The starting design was a 69-residue minibinder that laid two helices against a largely helical face of its target, a DUF2383 domain-containing protein from Flavobacteriales.

Target sequence: MEYKIQIQILNSLLELNNDRIIIYTMVRNEIIYHDLKKTLTSCIQKSLLFKEQLKDERNRLVSQAKVNYKAKPNQEFFNIWLEINECLSLQKHRRINSLFNASENIFESTYTNTLKEDNLKHLSLKHKNLILKQKELLKAS

Starting design: MRRRRLGSSSDRRERRRRRKEFRKLFREYQRKIGEAIDSYARGKIDQDELQEELMDLWEEFKEKALELI

Co-folded model of the target and the binder:
Amino acid sequence: MEYKIQIQILNSLLELNNDRIIIYTMVRNEIIYHDLKKTLTSCIQKSLLFKEQLKDERNRLVSQAKVNYKAKPNQEFFNIWLEINECLSLQKHRRINSLFNASENIFESTYTNTLKEDNLKHLSLKHKNLILKQKELLKAS
Amino acid sequence: MRRRRLGSSSDRRERRRRRKEFRKLFREYQRKIGEAIDSYARGKIDQDELQEELMDLWEEFKEKALELI
């Protein structure tokens, strides 16, 4: 039972990073703004790193638990994704900066919420430190 | 040491191929989203059914897209 919650938390962040990689790849492919493309590339690279770190720890727990417990979809991130997709379809690229900022805020707040008391009591020290380190790297360019 | 253009061209060609496939996948996904929204607008499905369909389409797209990144 303890493994279930730990695996679900790691899977939640793993899926969040997968979503971020895909969405920002789509935005990067569709825009012409060089500075934003550079920023998106940095974000994608960070999420690729975060994904691998989370995947390694998730896989270790799954090996011990013999079961991979799925995370529930993140509705808030999905909703911002729908707005980004509409923006790209209508070529309203001026909105892209504000939607990118909203997406980053949701991404960071999800990390913050993962570290709140309800989840924190289920996390090992190793996993708490990993998640905190990933959150701090969001502030670095 | 200068790199030969052939090696650089090959790497750029592969990245270009992946981006082209990704855009193709994205356009198909956009089409399916439009069809789902149209079904909702015509009253064939309700709002909860639309939300579920959009989530399913996202998950299907995500699985394929991750293979191209």

All structures and binding outcomes described here were computed, and none was measured at the bench. Residues belong to the binder unless marked as the target's.

On helix 1, F22 and F26 rested against target M26, Y29 met target W81, Q30 touched target S89, and R27 formed a salt bridge with target E30. On helix 2, L54 and M55 leaned on target F78, W58 nestled among target D19, I22, I23, F78 and W81, and K62 paired with target E15 and D19. F61, A65, L66 and the terminal I69 gathered around target I22.

Basically, the first mutant, L54T with F61I, pushed predicted binding nowhere. The shorter threonine only grazed target F78 and L82, and isoleucine gave up the ring's contacts with target I22 and M26. F22 gained contact with target I22, which may have compensated. The starting design remained the current lead.

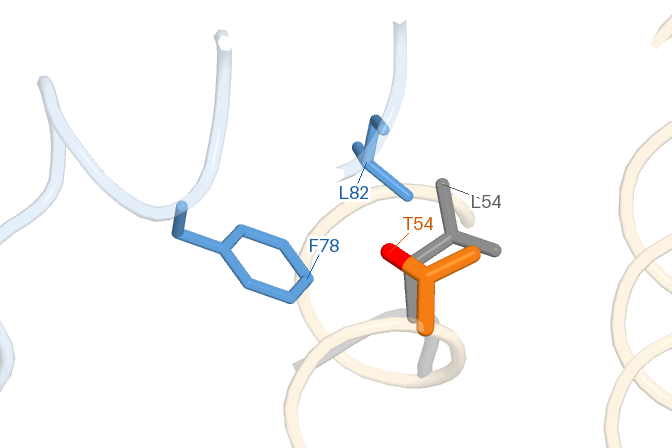
L54T beside target F78 and L82, with the old side chain in gray, the new one in orange and target residues in blue. Dashes in these pictures mark polar contacts in a single prediction; a bond that most other predictions lack is treated as absent in the text.

Consider R19E, M55H and K62E, which together worsened predicted binding and left no reliable pose. R19 had only brushed target N29, while M55 had lain against target P73 and F78. Charge repulsion was a plausible cause, since K62E put an acid where lysine had paired with the acidic target E15 and D19.

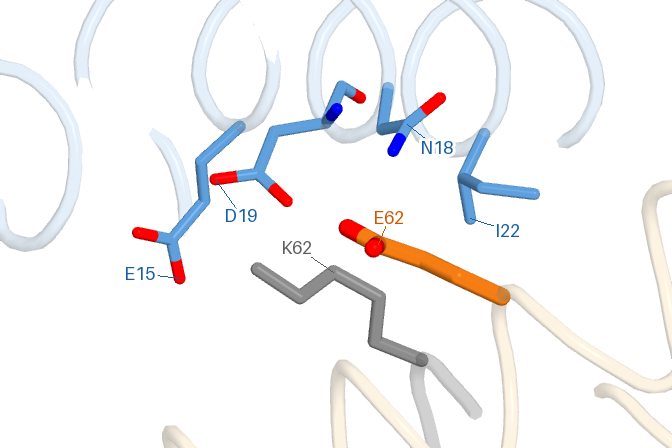
K62E with target E15, N18, D19 and I22.

The effect of I37Y on modelled binding was favorable, and this mutant became the current lead. Neither side chain at this helix 1 position held a steady contact with the target, and M55 lost its packing against target P73, so the contacts did not explain the gain.

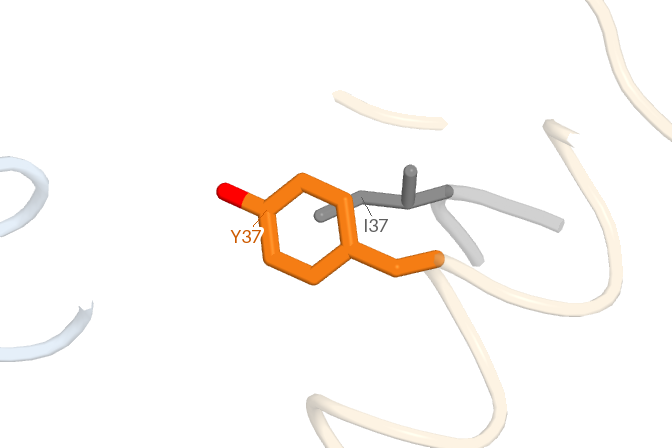
I37Y, with no target residue near enough to draw.

For binding to the target, F22V with I69T was predicted to be very harmful. F22 had covered target T25 and M26, and I69 had sat against target I21 and I22. The mutant could not be placed with confidence, but both changes shrank a nonpolar side chain, probably weakening the hold on this target helix.

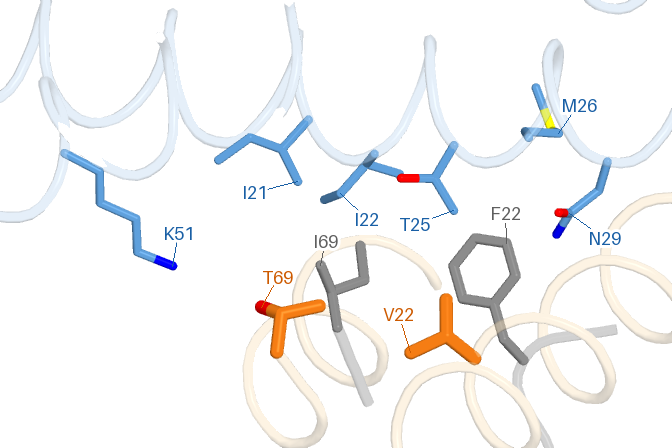
F22V and I69T with target I21, I22, T25 and M26.

Basically, L54Q, F61M and L66F pushed computed binding far downward, and the pose became uncertain. L54 had skimmed target F78 and L82, F61 had met target I22 and M26, and L66 had met target N18 and I22. Since other changes at 54 and 61 had been tolerated, crowding by the larger F66 was one possible explanation.

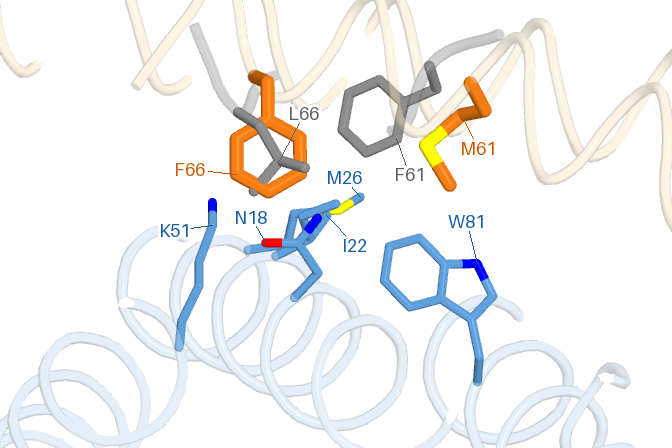
L66F and F61M with target N18, I22, M26, K51 and W81.

Consider Q30Y with L66I, which lowered expected binding and gave no dependable pose. Q30 had formed a hydrogen bond to target S89 that a bulky tyrosine might not reproduce. Isoleucine, which branches close to the backbone, may also have fitted target N18 and I22 less well than leucine.

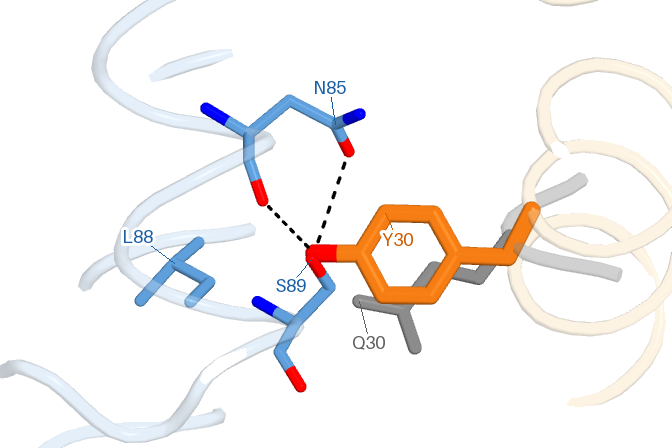
Q30Y with target N85, L88 and S89.

The effect of F26H with S39D on predicted binding was positive, and both were carried forward. F26 had lain against target M26 and E30. Histidine kept a flat ring on target M26 and added a hydrogen bond to target N85, while Y29 also reached target M26. Position 39 stayed off the interface, so the new bond was the likelier explanation, though neither change was tested alone.

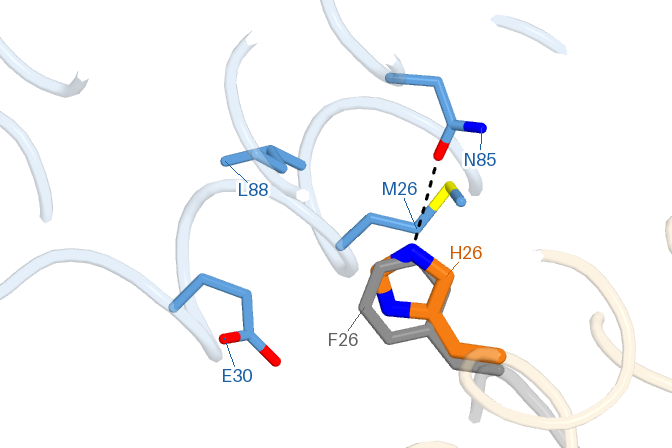
F26H with target M26, E30, N85 and L88.

For binding to the target, E35K with I69V was computed to be beneficial, making this the current lead. Valine kept isoleucine's contacts with target I21, I22 and T25, so a smaller nonpolar group seemed sufficient. Position 35 had no lasting contact, Y29 left target M26, and K62 left target I22. None of this accounted for the improvement.

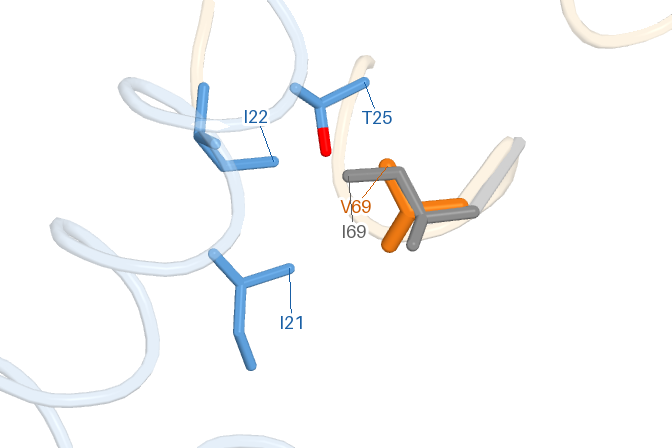
I69V with target I21, I22 and T25.

Basically, R15H, I33L and Q51H pushed modelled binding downward. Position 15 stayed clear of the target, and position 33 still only brushed target N85. Where Q51 had grazed target Q75, H51 settled on target F78, and L54 lost its place there. H26 gained contact with target E30 but lost its hydrogen bond to target N85, possibly a poor exchange.

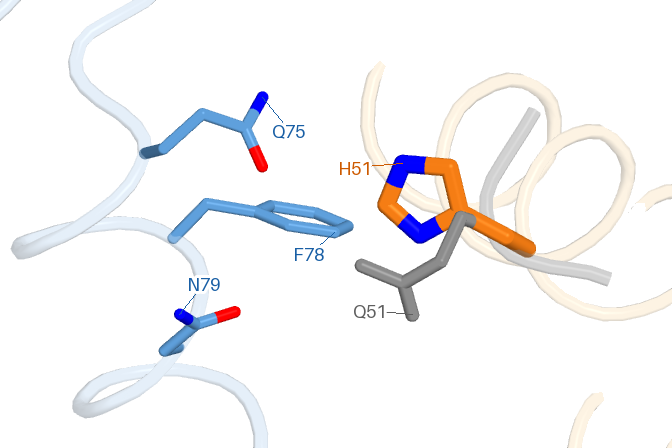
Q51H with target Q75, F78 and N79.

Consider E21L with Q51H, which weakened predicted binding. Position 21 had no stable contact before or after. H51 both hydrogen-bonded to target Q75 and rested on target F78, yet L54 again lost its packing on that ring. New contacts at a changed residue did not guarantee a better interface overall.

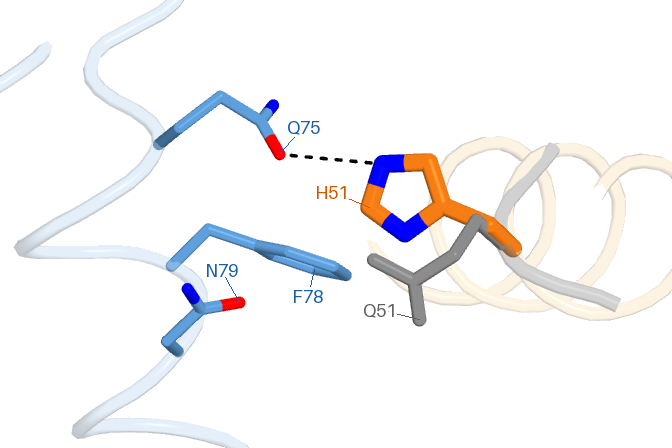
Q51H near target Q75, F78 and N79.

The effect of K20R with A65G on computed binding was strongly detrimental, and no trustworthy pose emerged. K20R was a conservative change away from the interface. A65G was the likelier cause, because glycine removed the methyl group that had touched target I22, and its flexibility generally destabilizes helices.

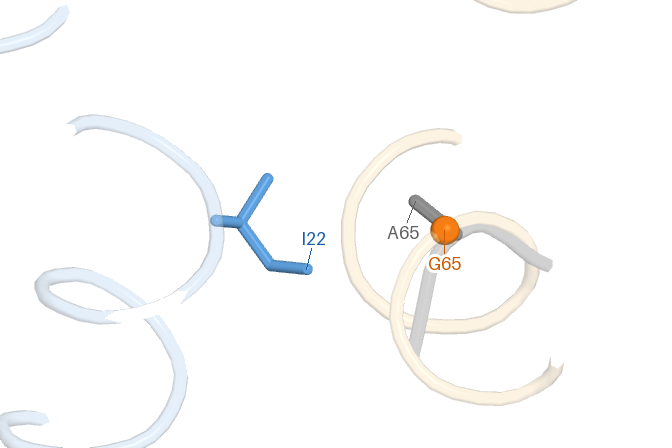
A65G with target I22.

For binding to the target, the combination of R19L, Y37E and F61I was predicted to be severely harmful, leaving the placement unresolved. R19 and Y37 had lightly touched target N29 and L82, respectively, and F61 had covered target I22 and M26. F61I had been tolerated earlier, so suspicion fell on replacing the helpful tyrosine with an acid, although that change was not isolated.

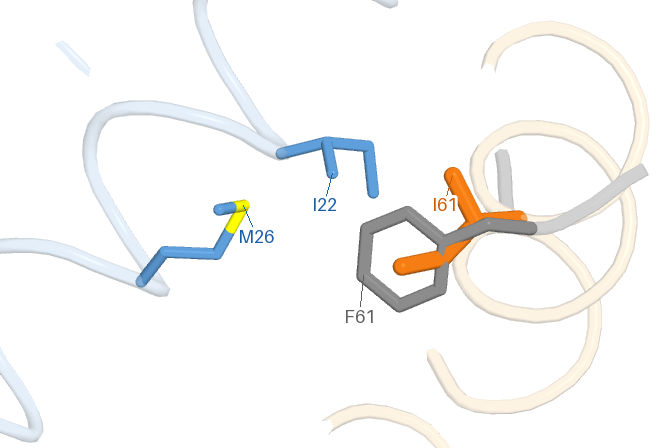
F61I with target I22 and M26.

Basically, Q30L alone drove predicted binding sharply downward. Glutamine had only skirted target N85, L88 and S89, whereas leucine pressed against target N85 and S89. K62 regained target I22, but W58 lost target I23. Covering polar groups with a side chain unable to hydrogen-bond to them may have been costly.

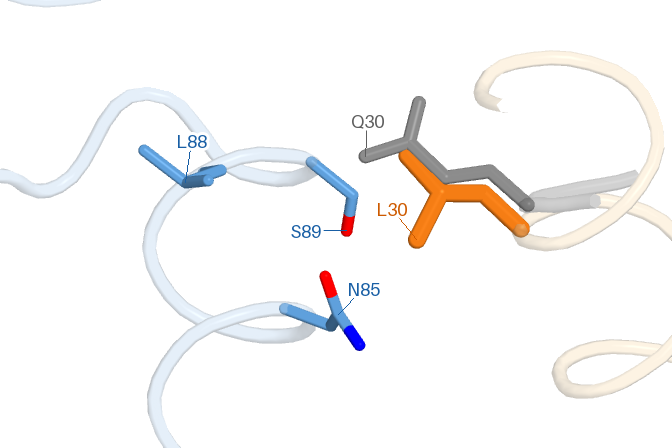
Q30L with target N85, L88 and S89.

Consider M1S with E53Q, which worsened modelled binding. Neither the N-terminal residue nor position 53 on helix 2 engaged the target steadily in either design, so the contacts offered no explanation.

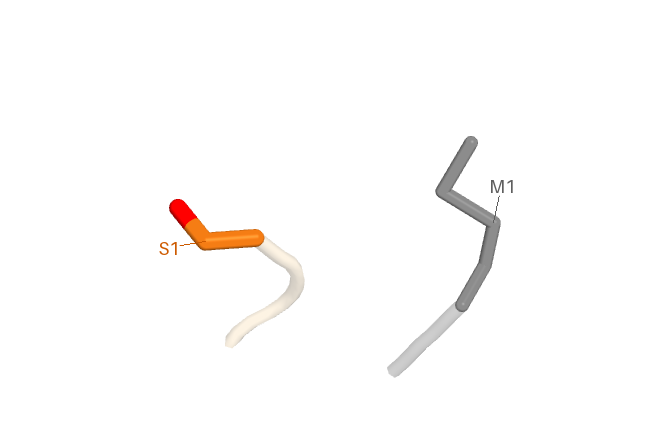
M1S, with no target residue close enough to show.

The effect of F22L, Y29K and K62I on expected binding was highly detrimental. L22 lost the phenylalanine's contacts with target I22, T25 and M26, and K29 lost the tyrosine's light touch on target L82 and N85. I62 met target I22 but could not keep the salt bridges to target E15 and D19. The binder shifted, breaking the bond from H26 to target N85 and pulling V69 off target I21 and T25.

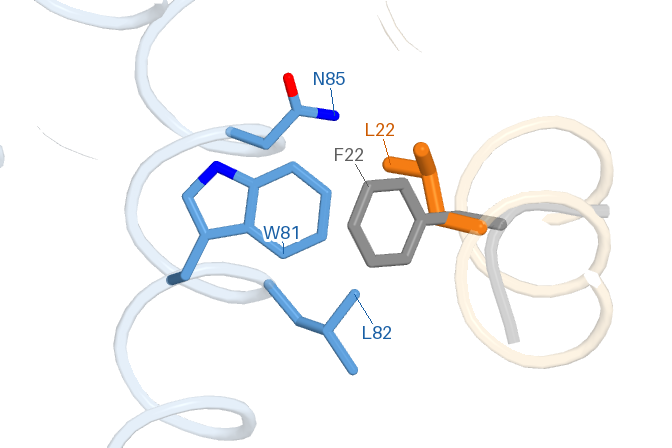
F22L with target W81, L82 and N85.

For binding to the target, S9P with Q51H was computed to be harmful. H51 again moved from the edge of target Q75 onto target F78, this time at no cost to L54. Position 9 made no steady contact, though proline, which lacks a backbone hydrogen-bond donor, may have disturbed helix 1.

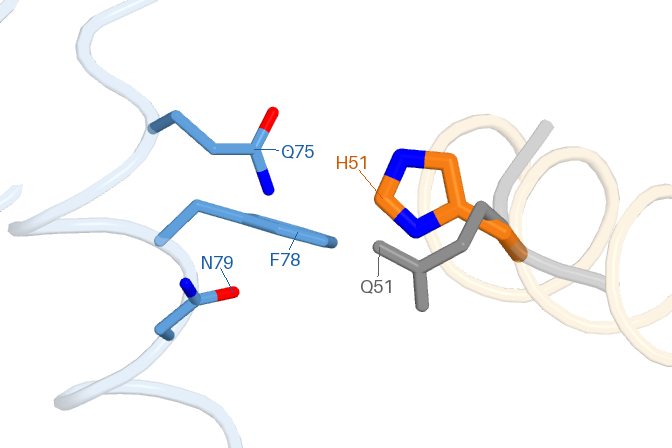
Q51H alongside target Q75, F78 and N79.

Basically, F22T, Y29R and Q30E sent predicted binding steeply downward, with no convincing pose. Y29 and Q30 had made only glancing contacts around target N85, while F22 had spanned target I22, T25 and M26. Every replacement of F22 accompanied a large drop, suggesting that its ring mattered, but Q30 had also proved sensitive.

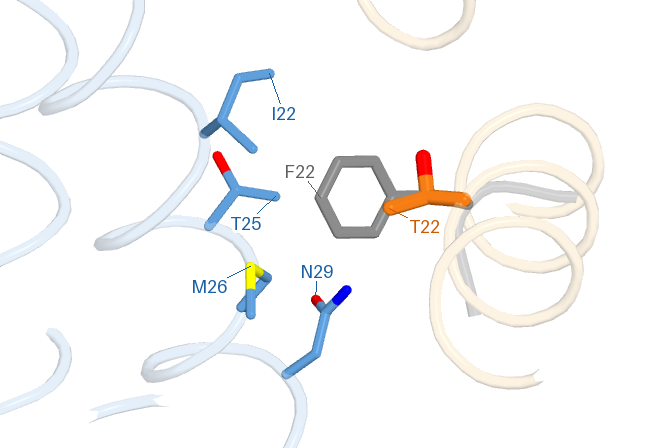
F22T with target I22, T25, M26 and N29.

Consider R2P, Y29T and D46N, which together improved predicted binding and entered the current lead. Loop positions 2 and 46 stayed off the interface. Tyrosine had only grazed target L82 and N85, whereas the compact threonine sat against target W81. H26 gained target E30, W58 traded target I22 for target F77, F22 left target I22, and M55 left target P73. A better fit around the target's aromatic residues may have outweighed those losses.

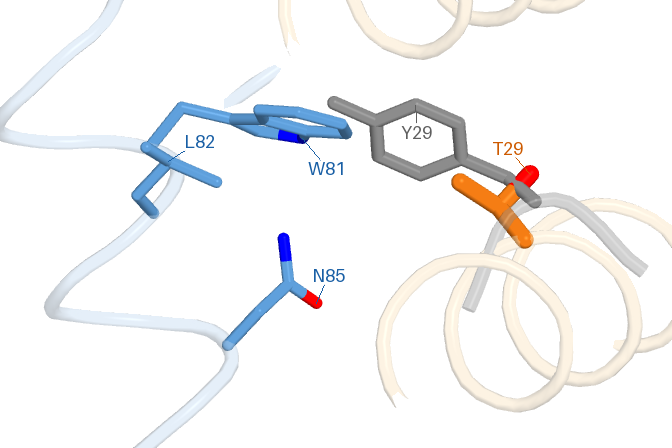
Y29T with target W81, L82 and N85.

The effect of I33L with Q51H on modelled binding was neutral, and the current lead stood. Leucine reproduced isoleucine's contacts with target W81 and N85. Histidine turned a faint touch on target F78 into closer packing, without evident benefit.

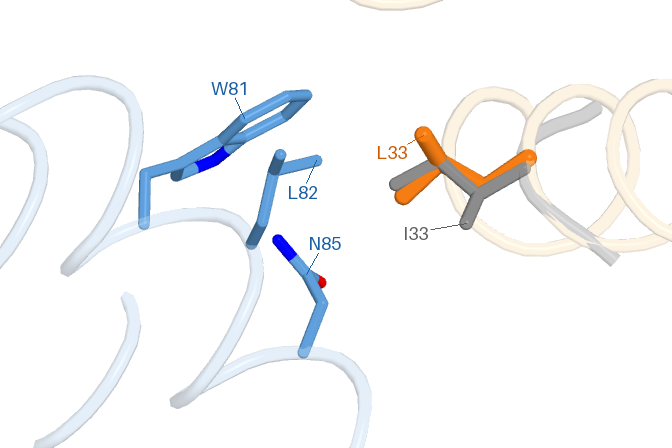
I33L with target W81, L82 and N85.

The best design overall carried R2P, F26H, Y29T, E35K, I37Y, S39D, D46N and I69V. It was predicted to bind far better than the starting design, with a confidently modelled interface.

Final design: MPRRRLGSSSDRRERRRRRKEFRKLHRETQRKIGKAYDDYARGKINQDELQEELMDLWEEFKEKALELV

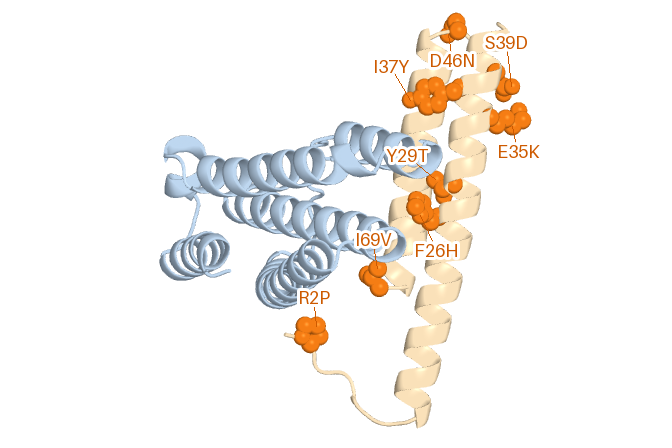
The final complex, with the target in pale blue, the binder in pale orange and side chains that differ from the start as orange spheres.

The predictions favored a binder that covered the target's nonpolar surface. W58 lay against target I23, F77, F78 and W81, supported by L54 and M55 on target F78 and by a compact T29 and an aliphatic residue at 33 on target W81. An aromatic F22 covered target T25 and M26, while F61, A65 and L66 surrounded target I22, and a small nonpolar V69 met target I21 and T25. The favored polar partners were histidine at 26 for target N85 and a positive lysine at 62 for target D19. Single changes also supported glutamine over leucine at 30 and, for unclear reasons, tyrosine over isoleucine at 37.

The predictions argued against shrinking F22, replacing Q30 or L66, removing the positive charge at 62, or placing glycine at 65 or a long basic side chain at 29, and no mutant with histidine at 51 improved on the current lead. Most of these warnings came from combined changes, so they were less certain for any one position.